User: How does this nanobody sit on its target, a ParB N-terminal domain-containing protein from Bacillota?

Target: MRKNKKFTFSVEEARWYGSNHKIEQWVHSFLTTIGNNRGFSDGLKLQKRYWLGPVLCDLNMFGRCCGPEDGLKYYEPLLNFEERVKKMQLSIRDGWEVPPLIVNHNKGKFELNDGNHRYEALRRLDIHMYWVIFWDSDNHLHTLKERIKR

Starting nanobody: QVQLQESGGGLVQAGGSLRLSCTVSGRNINRLTIGWFRQAAGKGREFVAAMIVSLFIAYHTDSVKGRFTISKDSAKNTMYLQMNSLKPEDTAVYYCAHTDSLSDPIPEERFYNWGQGTQVTVSS

Predicted complex (target, then binder):
């Protein structure tokens, strides 16, 4: 029996899949295993999606959509959110190769679909740029070219 | 205890290339940010490039952008500085050092455990 290569879910791996036009395969493998976000993986499969990345982006281009703050799309109680983020900060300091963030683009608007705790942990560590995989339901990712190239 | 050792320096003609190595013992480089610095005769030490190793984030001083590339080999616990299109003004002793800081940018004073240095000489 053949066995698939075991994924590491590192930035280096994601960059290889991106440059080989296979980033969507990488994303689904991530979301259905260590990303633990099967609902998002299933939603992505409902129609054709367009992909860009991973690319190194200014984190100020978008914000969290999950957490304890008022007005966020997804609520998480303060204590749960803080515990998760603090554990991630420690893991990053211990050399964890943090997977790229996954961000929707829709007509110039962004939504951080996967990586809200990683986003916050990175920002608390004073990391201003990180690797992002963008997806769009329409073929409009070319419009990001000027905003990403710096 | 953490120790850093540079190698790969030498004499090269302008326009040439060299690859410097910084081999780390005593700690996994994924737990570190590793920087390259250089010091020309009679001048202060200046920043060249650094990498936050686990995050695969590298940055370079402006004068070397597009010519120098910092990279890693985790299996050898080694950081590299690939230097292309070398100029006489790149002549210096090159040092590597590390820090626990993840800040961007990282102040030079946060780096420690400096290696002994390796001489790079670029002739015209």
């Amino acid at each position: 029996m053949r066995k698939n290569k075991k994924f590491t879910f590192s930035v280096e791996e994601a960059r290889w899949y991106g440059s080989n036009h296979k980033i969507e395969q990488w994303v689904h493998s991530f979301l259905t295993t260590i990303g633990n976000n099967r609902g998002f993986s299933d939603g992505l499969k409902l129609q054709k999606r367009y992909w860009l990345g991973p690319v190194l982006c200014d984190l100020n281009m978008f914000g969290r959509c999950c957490g304890p703050e008022d007005g966020l799309k997804y609520y998480e109680p303060l204590l749960n959110f803080e515990e998760r983020v603090k554990k991630m900060q420690l893991s990053i300091r211990d050399g964890w190769e943090v997977p790229p963030l996954i961000v929707n683009h829709n007509k110039g608007k962004f939504e951080l679909n996967d990586g809200n705790h990683r986003y916050e942990a990175l920002r608390r560590l004073d990391i201003h740029m990180y690797w992002v995989i963008f997806w769009d339901s329409d073929n409009h990712l070319h419009t990001l070219k000027e905003r990403i190239k710096r | 205890q953490v120790q850093l050792q540079e190698s790969g320096g030498g004499l090269v003609q302008a326009g040439g290339s060299l690859r410097l190595s910084c081999t780390v013992s005593g700690r996994n480089i994924n737990r570190l940010t590793i920087g390259w610095f250089r010091q020309a005769a009679g001048k202060g030490r200046e920043f060249v490039a650094a990498m936050i190793v686990s995050l695969f984030i590298a940055y370079h001083t402006d004068s070397v952008k597009g010519r120098f590339t910092i990279s890693k080999d985790s299996a050898k616990n080694t950081m590299y500085l690939q230097m292309n299109s070398l100029k006489p003004e790149d002549t210096a002793v090159y040092y590597c050092a590390h820090t626990d800081s993840l800040s961007d940018p990282i102040p030079e004073e946060r780096f420690y455990n400096w290696g002994q240095g390796t001489q790079v000489t670029v002739s015209s």

Model: All structures and binding outcomes here are computed, not measured. Numbering runs sequentially along each chain.

In CDR2, Ser54 touches target Gly95. Leu55 nestles against target Ile92, Val98, Ile127 and Tyr130, with a backbone hydrogen bond to Trp131. Phe56 meets the target helix bearing Val11, Glu12 and Arg15, and Ile57 rests on target Tyr130.

CDR1's Arg31 forms a salt bridge with target Asp94, while Asn30 and framework Lys72 engage target Glu97. In CDR3, Asp100 makes a backbone hydrogen bond with target Arg93, and Leu102 lies against target Leu125 and Ile127.

User: What happens with Leu55 to Ala and Phe56 to Trp together?

Model: The design ranks far lower, and no reliable pose emerges. Alanine offers less to the target's hydrophobic patch, while tryptophan needs more room beside its helix. Either swap could be responsible.

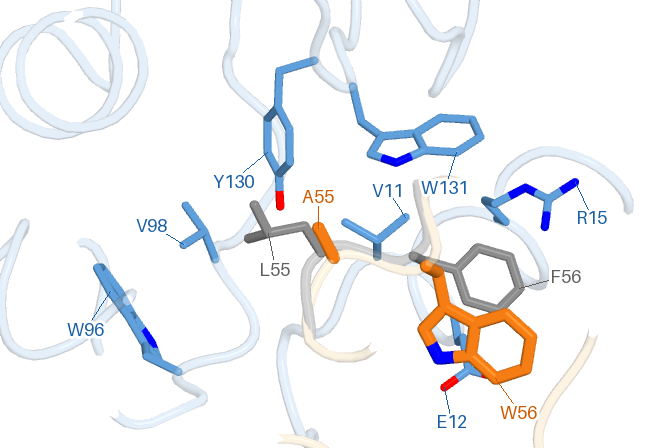
Leu55 to Ala and Phe56 to Trp, laid onto the parent's pose near target Val11, Arg15 and Tyr130, with old side chains gray, new ones orange and target residues blue. Throughout, dashed lines are the polar contacts of just the one model drawn; the text goes by what most predictions agree on, which may be fewer bonds.

User: And Ser54 to Ala?

Model: It ranks about level, so the parent sequence stays. Alanine touches target Gly95 just as serine does, suggesting that the hydroxyl adds little.

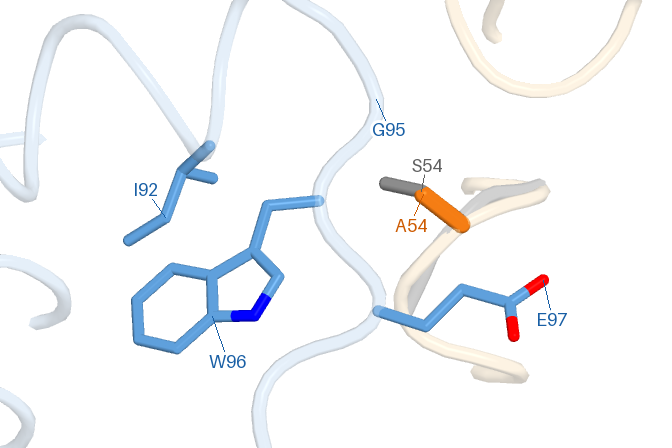
Ser54 to Ala beside target Gly95 and Trp96.

User: What about Leu102 to Ile?

Model: Predicted binding is essentially unchanged, and leucine stays. Isoleucine keeps target Leu125 but loses Ile127. Elsewhere, binder Asn30 picks up target Gly95 and binder Leu55 reaches target Leu122, perhaps compensating.

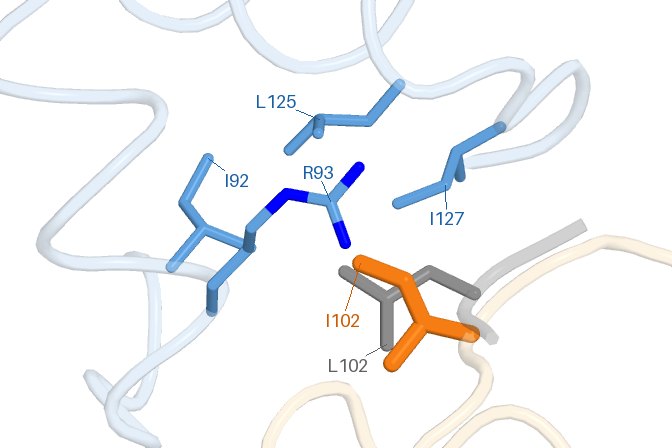
Leu102 to Ile near target Leu125 and Ile127.

User: How does Phe56 to Arg fare?

Model: It is predicted to impair binding severely. The ring's contacts with target Val11, Glu12 and Arg15 give way to an uncertain placement. Arginine could in principle pair with Glu12, but it brings positive charge near Arg15 and probably replaces the ring's nonpolar face poorly.

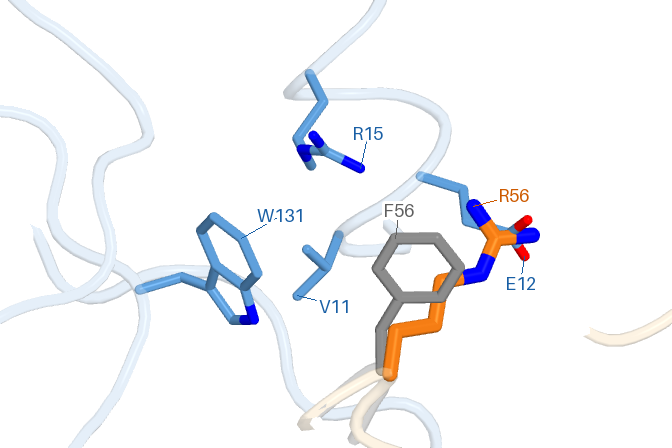
Phe56 to Arg, laid onto the parent's pose beside target Val11, Glu12 and Arg15.

User: And Leu55 to Tyr?

Model: This design is much less likely to bind, by the model, and has no dependable pose. Leucine fits among target Ile92, Val98, Ile127 and Tyr130, where a longer, rigid ring with a hydroxyl may not.

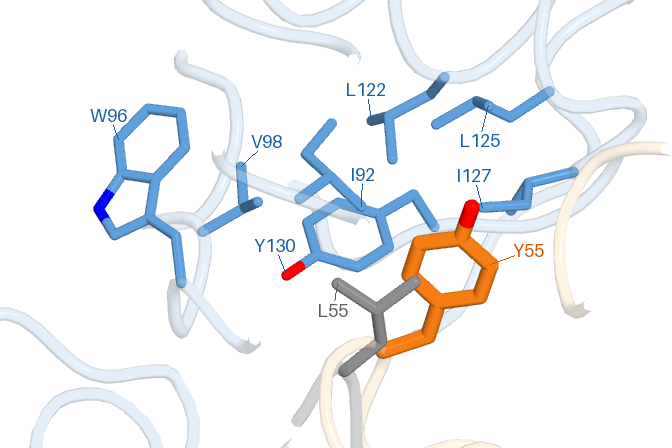
Leu55 to Tyr, laid onto the parent's pose among target Ile92, Val98, Ile127 and Tyr130.

User: What does Tyr112 to Lys do?

Model: It is predicted to improve binding and joins the parent sequence. Neither residue at this CDR3 position touches the target consistently, so contacts leave the gain unexplained.

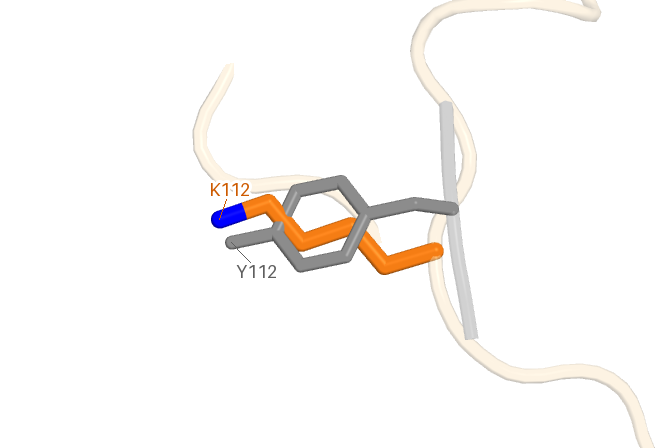
Tyr112 to Lys, with no target residue close enough to draw.

User: What about Phe56 to Gly?

Model: The design ranks far below the parent sequence and cannot be placed with confidence. In the parent, Phe56 covers target Val11, Glu12 and Arg15 and makes a backbone hydrogen bond to Trp131. Glycine removes the ring and may also loosen the loop.

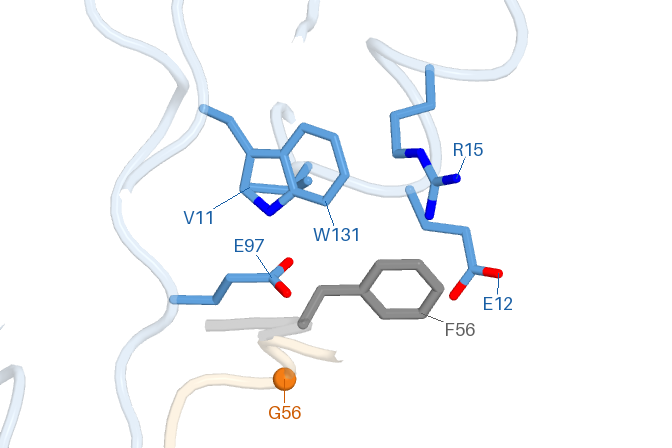
Phe56 to Gly near target Val11, Glu12, Arg15 and Trp131.

User: And Leu55 to Ile with Leu102 to Gln?

Model: Together they are predicted to impair binding greatly, leaving the pose uncertain. Isoleucine branches nearer the backbone, altering the shape offered to target Ile92, Val98 and Tyr130. Glutamine puts a polar amide where leucine meets target Leu125. This design cannot separate their effects.

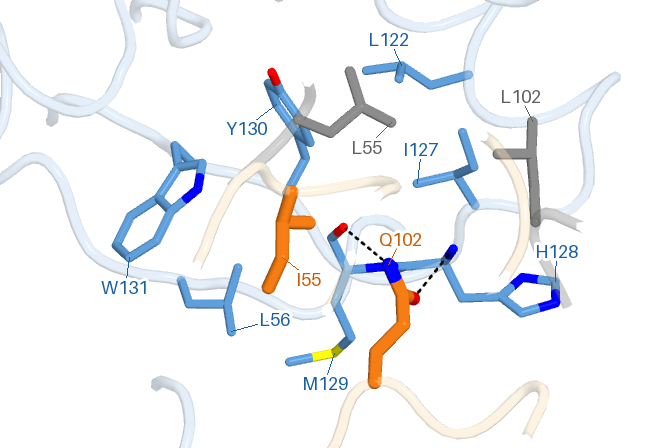
Leu55 to Ile and Leu102 to Gln, with target Leu122, Ile127, Tyr130 and Trp131.

User: How about Asp100 to Leu?

Model: The ranking hardly moves, and aspartate is kept. In the current parent it only grazes target Arg93, as does leucine, so its charge seems to matter little.

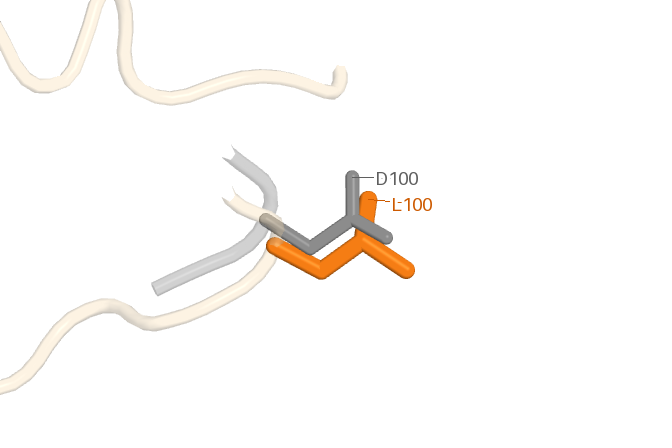
Asp100 to Leu, with no target residue near enough to show.

User: What comes of Ser54 to Asn?

Model: This design is more likely to bind, by the model, and becomes the parent sequence. Serine rests against target Gly95 and Glu97. Asparagine keeps both, adds contact with Trp96, and hydrogen-bonds to the backbone of target Ile92 and Trp96. Its amide apparently reaches polar groups that serine misses and alanine's methyl cannot bond to.

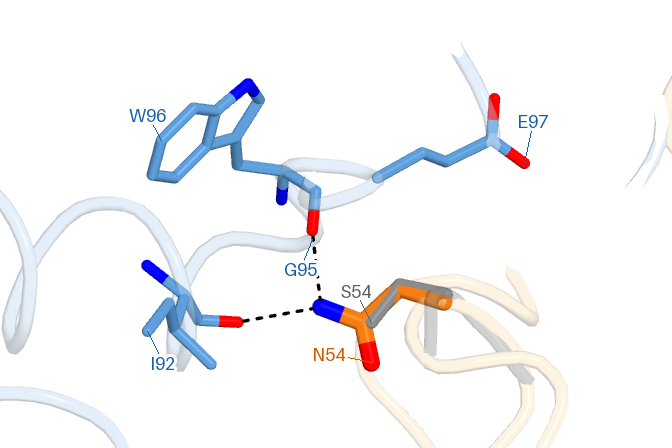
Ser54 to Asn beside target Ile92, Gly95, Trp96 and Glu97.

User: And Phe56 to Gly combined with Asp100 to Leu?

Model: The pair ranks far lower. Gly56 merely brushes target Trp131, losing the helix contacts and the backbone hydrogen bond, while Leu100 loses aspartate's faint contact with target Arg93. The earlier single swaps point to glycine as the likelier cause.

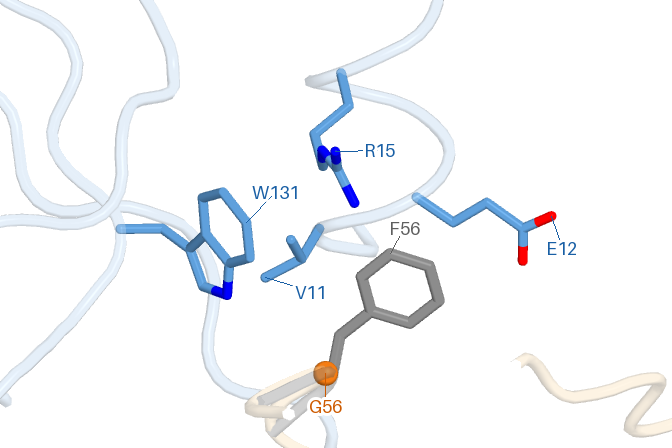
Phe56 to Gly in the double swap, near target Val11, Glu12, Arg15 and Trp131.

User: What about Phe56 to Gly alone in this parent sequence?

Model: Again it is predicted to impair binding sharply, with no trustworthy pose. Asn54 evidently cannot make up for losing the ring against target Val11, Glu12 and Arg15.

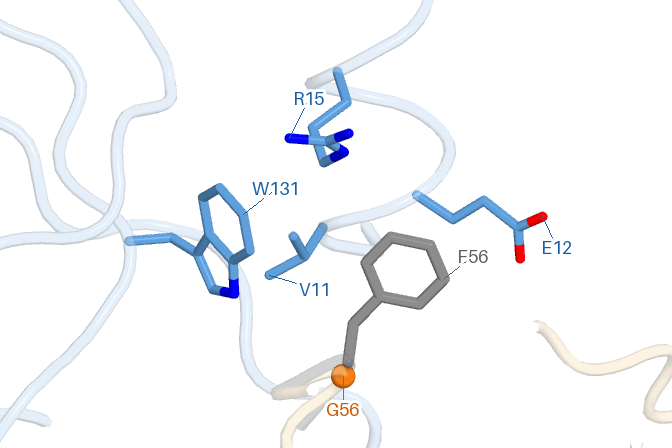
Phe56 to Gly, laid onto the parent's pose by target Val11, Glu12 and Arg15.

User: How do Leu32 to Tyr and Ile106 to Tyr fare together?

Model: The design ranks higher, and both swaps enter the parent sequence. Neither position, in CDR1 and CDR3 respectively, has lasting target contact before or after. The interface offers no explanation, and neither swap can be credited alone.

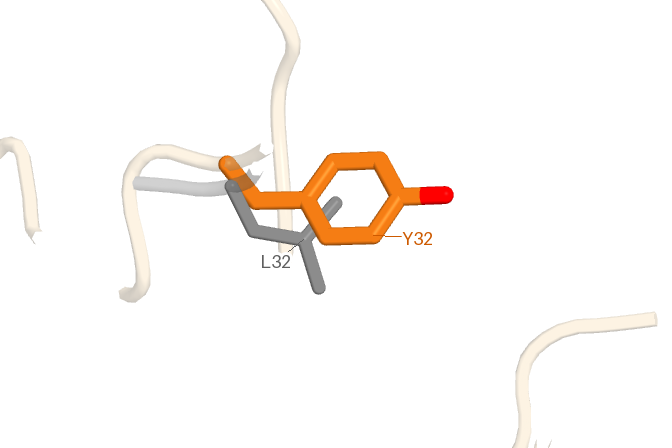
Leu32 to Tyr, with no target residue within drawing range.

User: And Ile52 to Leu with Leu102 to Gln?

Model: By the model, this design is less likely to bind. Position 52 in CDR2 loses its light touch on target Ile127. Where Leu102 sits against target Arg93 and Leu125, glutamine only skims them and Ile92. Looser nonpolar packing is a plausible cause, though either swap may contribute.

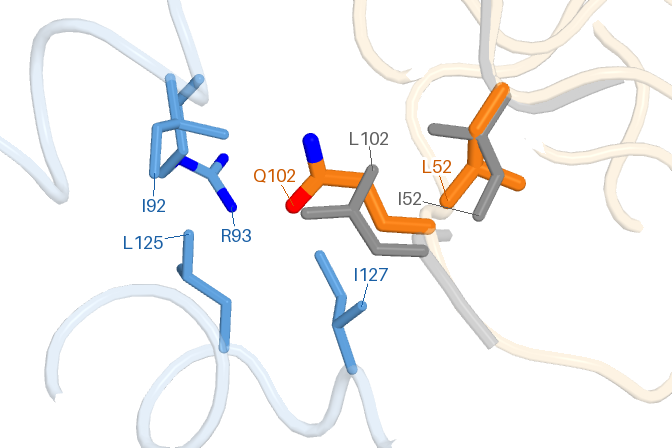
Ile52 to Leu and Leu102 to Gln near target Ile92, Arg93, Leu125 and Ile127.

User: What does Leu55 to Ile do by itself?

Model: It ranks lower than the parent sequence. Isoleucine retains target Val98, Ile127, Tyr130 and the backbone hydrogen bond to Trp131, but loses Ile92 and Leu122. The two side chains are isomers, so this patch seems to select for shape as well as hydrophobicity.

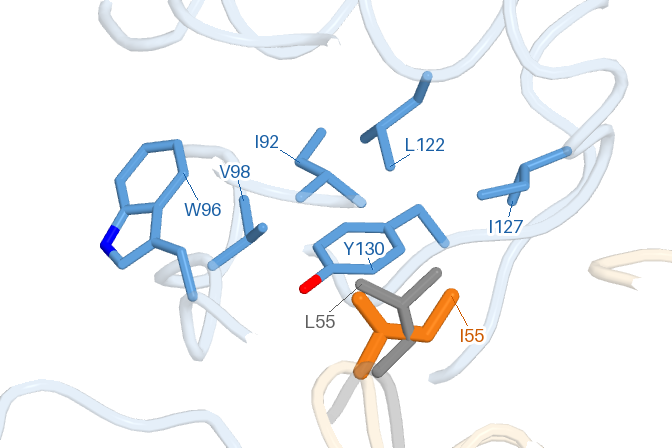
Leu55 to Ile among target Ile92, Val98, Leu122, Ile127 and Tyr130.

User: And Phe56 to Glu?

Model: The swap is predicted to impair binding heavily. Glutamate holds none of the ring's contacts with target Val11, Glu12, Arg15 and Trp131. The pose shifts, and binder Leu55, Ile57 and Leu102 lose target Ile127, Tyr130 and Leu125, respectively. With both charges and glycine faring badly, the ring's nonpolar surface is probably what counts.

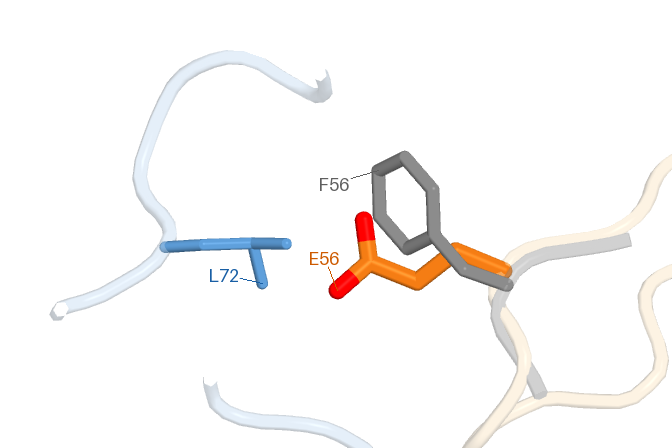
Phe56 to Glu, with the old binder laid onto the new pose near target Leu72.

User: Which design is best overall?

Model: The one combining Leu32 to Tyr, Ser54 to Asn, Ile106 to Tyr and Tyr112 to Lys. It ranks far higher than the start, and its predicted interface is confident.

Final nanobody: QVQLQESGGGLVQAGGSLRLSCTVSGRNINRYTIGWFRQAAGKGREFVAAMIVNLFIAYHTDSVKGRFTISKDSAKNTMYLQMNSLKPEDTAVYYCAHTDSLSDPYPEERFKNWGQGTQVTVSS

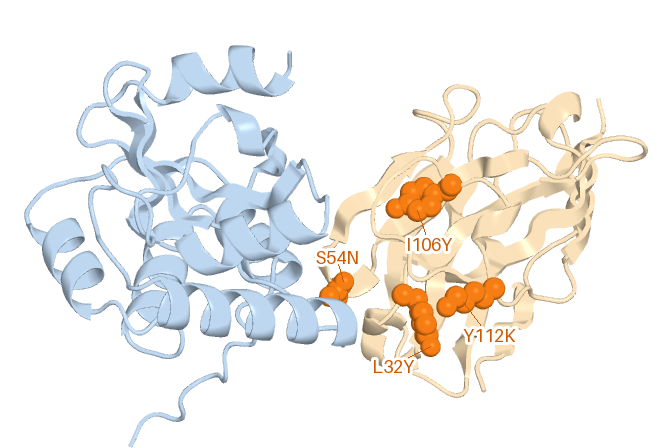
The final complex, with the target pale blue, the binder pale orange and side chains that differ from the start as orange spheres.

User: What does this target want from a binder?

Model: The predictions favor an interface centered on CDR2: asparagine at 54 to hydrogen-bond with the target backbone, leucine at 55 to fit the hydrophobic patch, and phenylalanine at 56 against target Val11, Glu12, Arg15 and Trp131. At 102, leucine or isoleucine suits target Leu125.

Binder Ile57 on target Tyr130, and the salt bridges from Arg31 to target Asp94 and Lys72 to target Glu97, remain in the final design but are untested by swaps. Lys112 and the Tyr32 and Tyr106 pair are favored without steady target contact.

The predictions argue against glycine or charge at 56 and against tyrosine or isoleucine at 55. Ala55, Trp56, Leu52 and Gln102 also warrant caution, though each appears only in an unfavorable double swap.